# Designing a minibinder against a DUF4262 domain-containing protein

Target sequence: MTGIDDFLYRQGEIIDRVGWAVTLVVPSDDDTADTAPFAYTVGLTAHDYPELIIAGLDPATSQALLNDLASRVYDKAEHFRHGQRIGDLIAGYDAVIIDGDPTEQLHPGGAIGRYGPDRVRLQQVVWPDRHGRFPWDTAYGFPSAAQPLIGQP

Starting minibinder: MKKKKRYIQINVDKPPEDFDFLAGNKNDKVILVYDPDTKSYKLYGKVSESHLEKILEILRSLLGGDLTISVKEEEEQ

In silico complex, binder last:
Amino acid sequence: MTGIDDFLYRQGEIIDRVGWAVTLVVPSDDDTADTAPFAYTVGLTAHDYPELIIAGLDPATSQALLNDLASRVYDKAEHFRHGQRIGDLIAGYDAVIIDGDPTEQLHPGGAIGRYGPDRVRLQQVVWPDRHGRFPWDTAYGFPSAAQPLIGQP
Amino acid sequence: MKKKKRYIQINVDKPPEDFDFLAGNKNDKVILVYDPDTKSYKLYGKVSESHLEKILEILRSLLGGDLTISVKEEEEQ
């Protein structure tokens, strides 16, 4: 069994047991220096819900935040709307949910491969700078490449 | 000539129950797979020293412990 076949099999077992899996994507040496890491869920599509994606944070934080939100969708049947602010996810800050489409930089390849491009929708969890500003705000404290977006607010 | 597939085995004390991980982006064919029989991760593909260090740091952060690594070879089927 190839490495990718082992990964897909293992991921399928997690999805069957938990309801979703989180895939972490770490930039390689072949990526540009400003390429943001990202993470996304695989499994929510089977419950007719967009996969969740987050970009620009360390992998451990990304996994924790995605697991929190995915559990709300899966266990509590919560539905996040485009533009919704979430005040109980990141201590001291609001996050914002946006709907959008896969991009070259933010491509949920594992989900698209499992469910097909026509079934997979995306919601991104957008985190703010230390002043509560978002990438679409004029005074946002990070470069645009630090948190690429799948859409507009 | 028979081909052998190299991988890096990363031994862990406490693997996460529901962790999966795909190292790399775009053109990267580095795959990390958990093997429950050996209770270790297998890292497949060509990985630079710097990319490996990033992967190991992620695993240390997620698993909360030390890692032991070795290079292994398997004969392709």

All structures and outcomes here are computational predictions, not laboratory measurements.

## Trial 1: F21E + D28T + Y44N

This combination is predicted to destabilize the complex. In the starting design, our first template, binder Phe21 rests against target Leu24 and Tyr44 against target Gly3, while Asp28 has no stable partner. The variant cannot be placed reliably, so the loss of aromatic surface is only a possible cause.

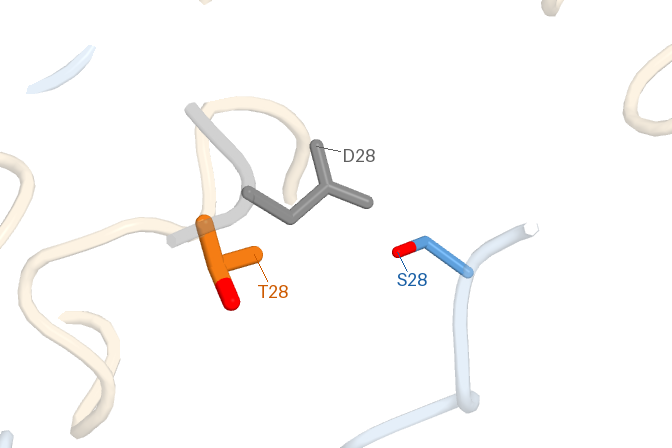
D28T near target Ser28, with the variant overlaid on the template's pose (old side chain gray, new orange, target blue). Throughout, dashed lines are the polar contacts of just the one model drawn; some don't hold up in repeat predictions, and the text doesn't count them.

## Trial 2: D20E

Predicted binding is essentially unchanged. Binder Asp20 lies against target Phe7 and Ile14 and hydrogen-bonds to Gln11. Glutamate keeps the charge and adds length, but the variant's pose is too uncertain to show whether these contacts survive.

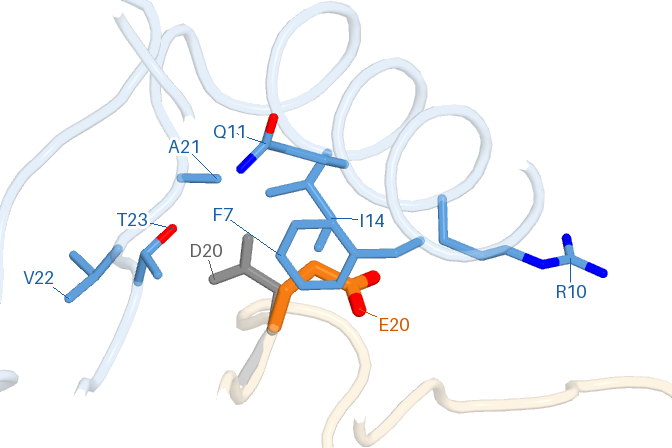
D20E among target Phe7, Gln11 and Ile14.

## Trial 3: N25Y + L32F + K54E

Predicted binding is reduced. In the template, Asn25 and Leu32 only graze the target, while helix residue Lys54 leans on target Val26. With no dependable pose, we cannot separate the added bulk from the charge reversal.

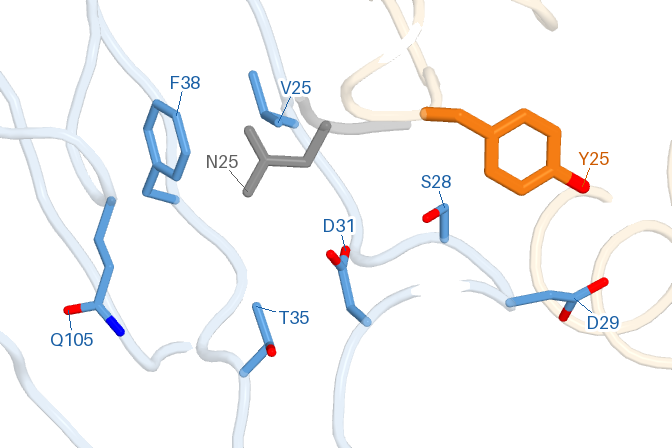
N25Y near target Val25, Asp31 and Thr35.

## Trial 4: F19Q

The mutation leaves predicted binding about the same. Binder loop residue Phe19 only brushes target Ile14 and Gln63, whereas glutamine hydrogen-bonds to Gln63. The ring appears dispensable here, and the new bond brings no net gain.

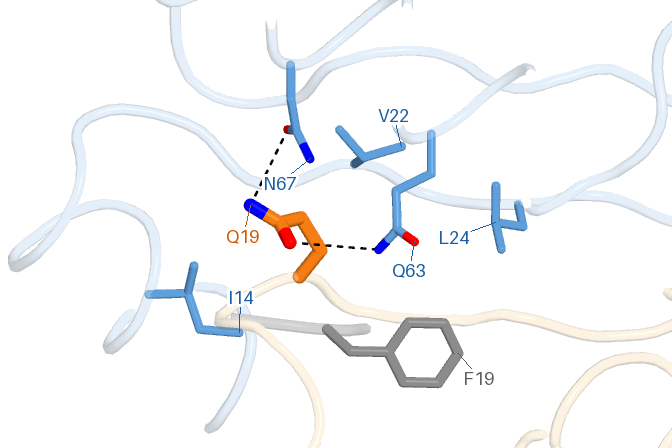
F19Q near target Ile14 and Gln63.

## Trial 5: I58D + L62M

The pair is predicted to destabilize the complex. On the binder's helix, Ile58 meets target Val26 and Pro59, and Leu62 meets Ala60 and Gln63. Aspartate would put a charge against a nonpolar patch, a plausible cost, though the variant's placement is unresolved.

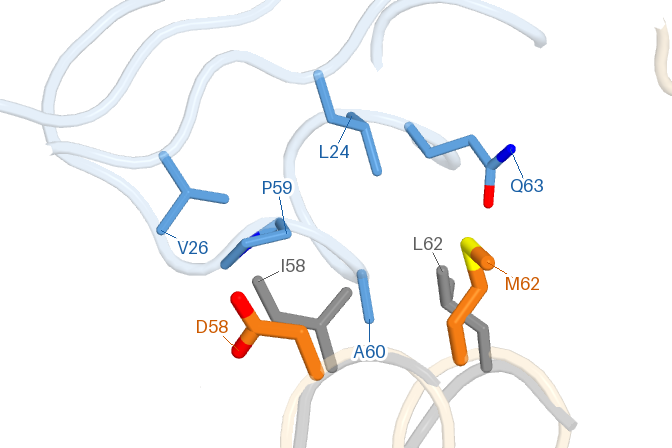
I58D + L62M overlaid on the template's pose, near target Val26, Pro59, Ala60 and Gln63.

## Trial 6: F19L + L32Q + S48A

These mutations reduce predicted binding. Binder Phe19 and Leu32 are marginal contacts, but Ser48 hydrogen-bonds to target Asp29, which alanine's side chain cannot do. Without a trustworthy pose, the cause stays open.

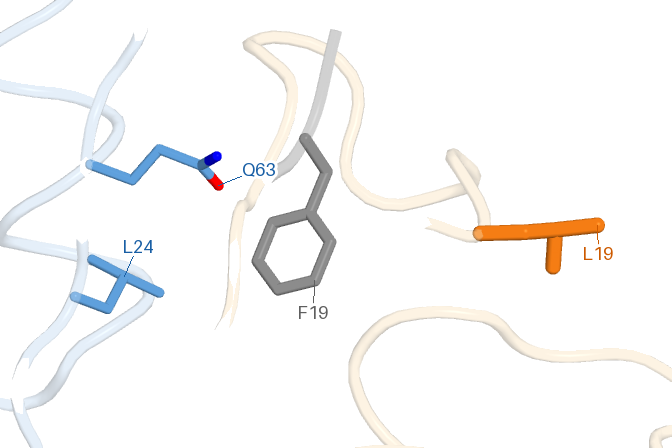
F19L overlaid on the template's pose, near target Leu24 and Gln63.

## Trial 7: D28N + I31L

The pair is predicted to stabilize the complex and becomes the template. Binder Asn28 lightly contacts target Ile4 and Gly109, where aspartate had no steady partner. On the third strand, Leu31 keeps isoleucine's contacts with target Ile4 and Phe7 but leaves Gly3.

Elsewhere, binder Val33 reaches target Arg10, Asp35 forms a salt bridge with that arginine, and Tyr44 hydrogen-bonds to target Asp6. The sheet may sit better against the target's helix, though neither mutation is tested alone.

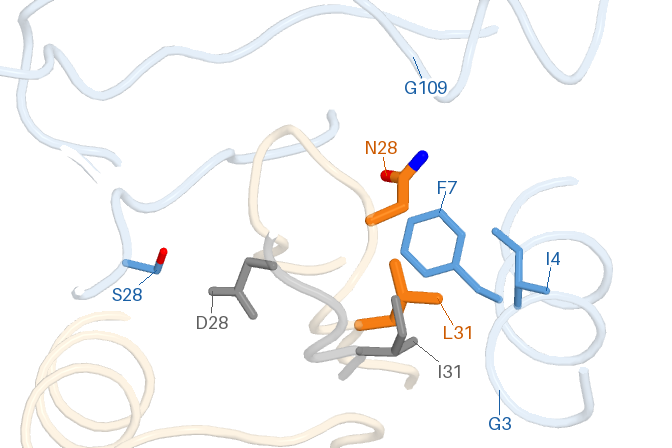
D28N + I31L with target Gly3, Ile4, Phe7 and Gly109.

## Trial 8: F19R + K26A + L31V

Predicted binding is reduced. Binder Arg19 trades target Gln63 for Val18, Trp20 and Asn67. Ala26 loses lysine's contact with target Phe38, and Val31 holds target Phe7 but not Ile4. The shorter side chains may give up more than arginine adds.

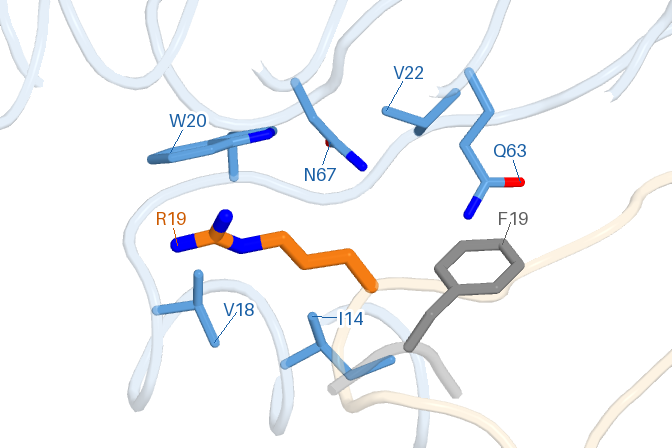
F19R near target Val18, Trp20, Gln63 and Asn67.

## Trial 9: L22V + L62A

Together these are predicted to destabilize the complex. On the second strand, binder Val22 touches target Phe7 and Thr23 but lacks leucine's backbone hydrogen bond to target Leu24. Binder Ala62 loses contact with target Ala60. Weaker strand pairing or lost helix contact could be responsible.

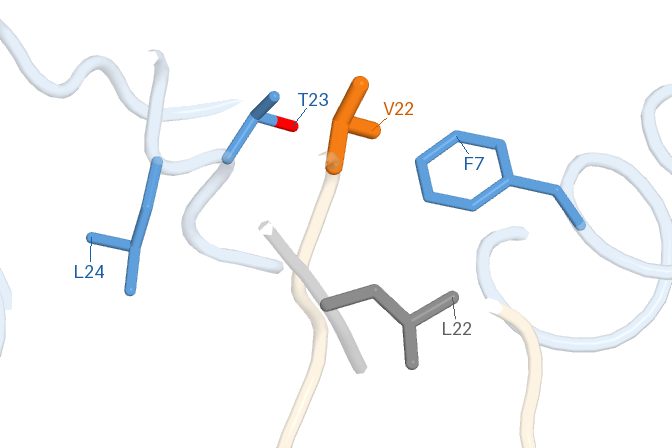
L22V near target Phe7, Thr23 and Leu24, with the template overlaid on the new pose.

## Trial 10: D20Q + L22I + A23Y

Predicted binding improves greatly, and this variant becomes the template. Binder Asp20 only skims target Ile14 in the previous template. Gln20 lies against target Phe7 and Gln11, hydrogen-bonds to Gln11 and the Phe7 backbone, and pairs its own backbone with target Val22 and Leu24.

Binder Ile22 keeps the backbone bond to target Leu24, adds one to Val26, and nestles against Phe7, Thr23 and Val25. Tyr23 reaches target Ser28, where alanine only grazed Leu24 and Val26. The gain comes despite lost contacts, including binder Ser48's bond to target Asp29. Better strand pairing is a likely explanation, but the three mutations share the credit.

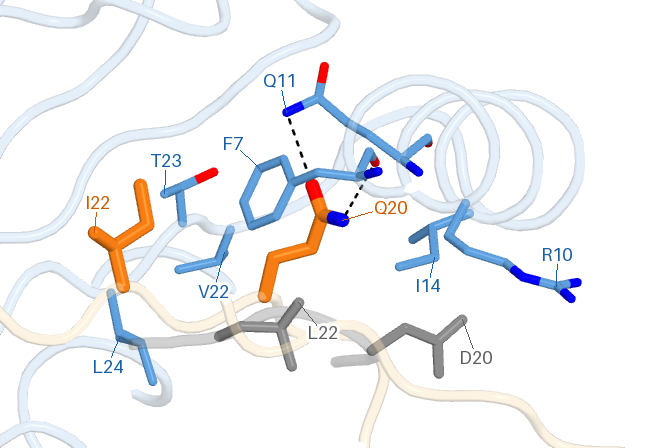
D20Q + L22I near target Phe7, Gln11, Val22 and Leu24, with the previous template overlaid on the new pose.

## Trial 11: G24R + P36A + S40T

This set is predicted to destabilize the complex severely. Binder Arg24 keeps glycine's backbone bond to target Val26, adds one to Ser28 and touches Val25. Ala36 loses proline's faint contact with target Arg10, and position 40 has no steady contact either way. These changes do not explain so large a loss.

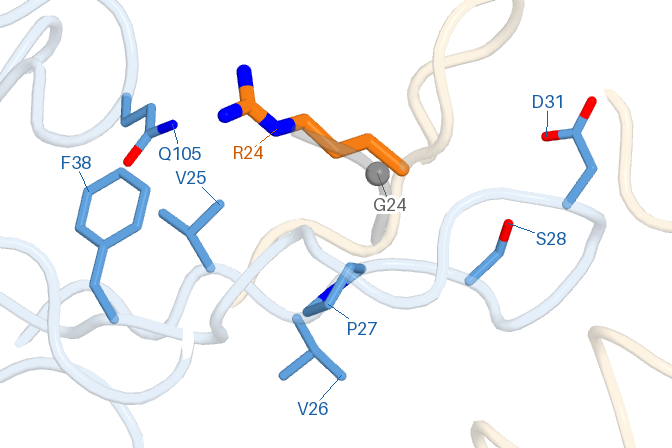
G24R near target Val25, Val26 and Ser28.

## Trial 12: G24R

Alone, G24R also reduces predicted binding, though less sharply. Binder Arg24 again touches target Val25 and bonds to Val26 and Ser28, so extra contacts need not help. Glycine may allow a loop shape that arginine strains. The comparison also suggests that P36A, S40T or both add to the previous loss.

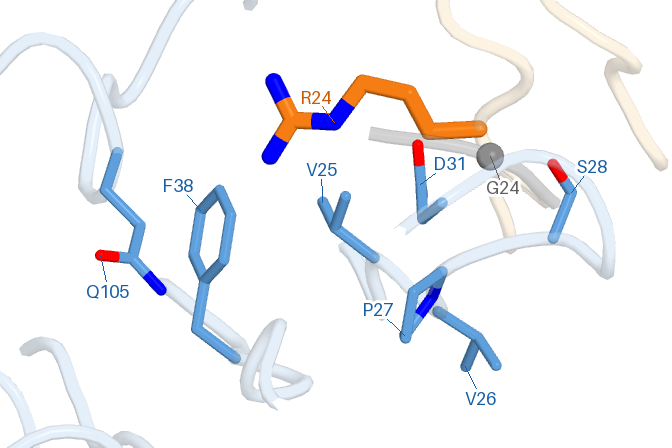
G24R on its own, beside target Val25, Val26 and Ser28.

## Trial 13: N27S

The mutation is predicted to stabilize the complex, giving a new template. Neither residue at this loop position steadily contacts the target. Binder Gln20 gains a hydrogen bond to target Thr23 while losing the one to Phe7, and Pro36 settles against target Arg10. Binder Asp18 and Phe19 lose contacts with target Val18 and Gln63, respectively. The benefit is presumably indirect, perhaps through loop shape.

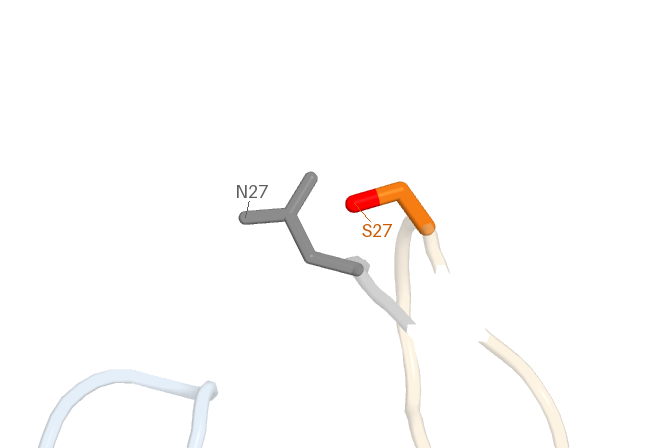
N27S, with no target residue close enough to draw.

## Trial 14: K42F

Predicted binding is sharply reduced. Position 42, on the binder's fourth strand, has no stable target partner as lysine or phenylalanine. Yet binder Gln20 loses target Ile14 and Thr23, and Tyr44 loses its close fit with target Asp6, while Phe19 gains contacts. The ring may disturb the sheet, but the contacts leave this uncertain.

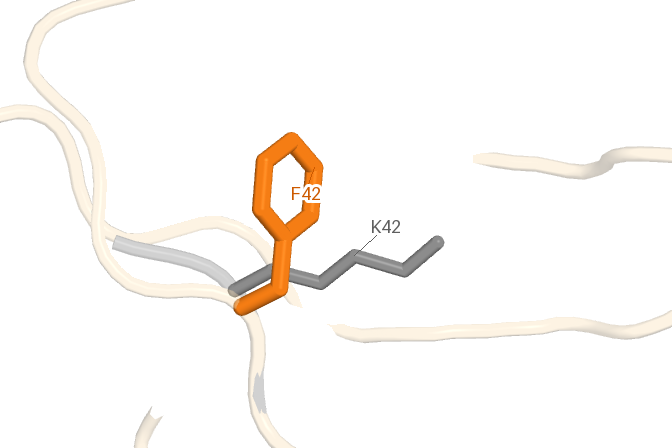
K42F, with no target residue close enough to draw.

## Trial 15: F21L + K26P

The pair is predicted to destabilize the complex. Binder Leu21 keeps phenylalanine's contact with target Val26 and adds Leu24. Pro26, like lysine, only brushes target Asp31, but neighboring Asn25 loses its hold on target Asp31 and Thr35. Proline may constrain the loop, or the missing ring may matter.

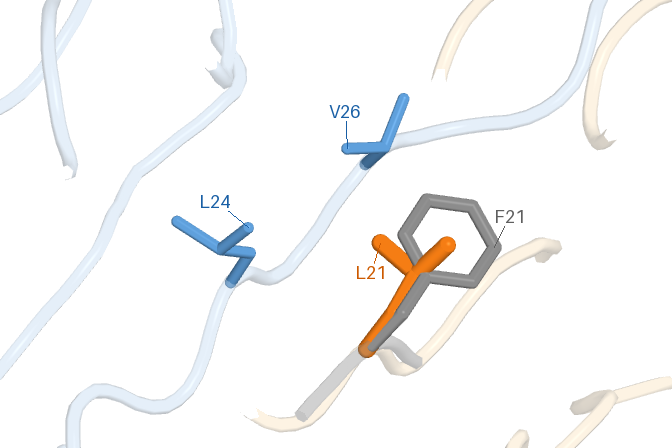
F21L beside target Leu24 and Val26.

## Trial 16: F21Q

Predicted binding is greatly reduced. Binder Gln21 leaves target Val26 for Phe7 and Gln11, hydrogen-bonding to Gln11 and the Leu24 backbone. These are Gln20's partners in the template, so the strand may have slipped out of register. A nonpolar ring seems to anchor it better than a polar amide.

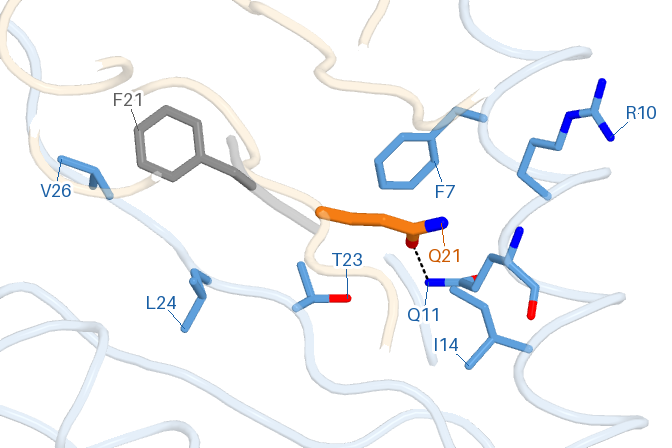
F21Q among target Phe7, Gln11, Leu24 and Val26.

## The final design

The best design comes from trial 13 and carries D20Q + L22I + A23Y + N27S + D28N + I31L. Its predicted binding is far better than the starting design's, and its interface is modelled with confidence.

Final sequence: MKKKKRYIQINVDKPPEDFQFIYGNKSNKVLLVYDPDTKSYKLYGKVSESHLEKILEILRSLLGGDLTISVKEEEEQ

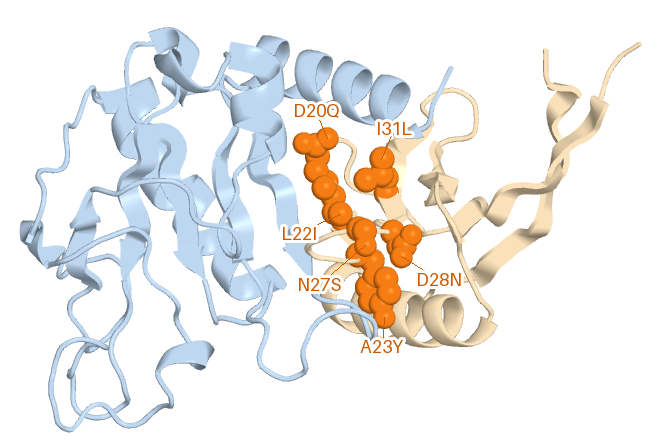
The final complex, with the target pale blue, the binder pale orange and the mutated side chains as orange spheres.

## What this target wants

The predictions favor a binder strand that pairs with the backbone of target Leu24 and Val26. Along it, they favor a neutral amide at position 20 for target Gln11 and Thr23, phenylalanine at 21 against Val26, and isoleucine at 22 against Phe7. Tyr23 meets target Ser28, and glycine is preferred to arginine at 24. The residues at 20, 22 and 23 are supported only as a group.

Around this strand, the favored design sets nonpolar Leu31, Val33 and Pro36 against the target helix bearing Ile4, Phe7 and Arg10. Binder Tyr44 hydrogen-bonds to target Asp6, and Asp18 forms a salt bridge with target Arg17. Hydrophobic Ile58 and Leu62 cover target Val26, Pro59 and Ala60. Away from direct contact, serine is favored at 27.

The predictions argue against glutamine at 21 and phenylalanine at 42. Less certainly, because these changes come in combinations, they discourage a charge at 58, proline at 26, and smaller side chains at 22, 31 and 62.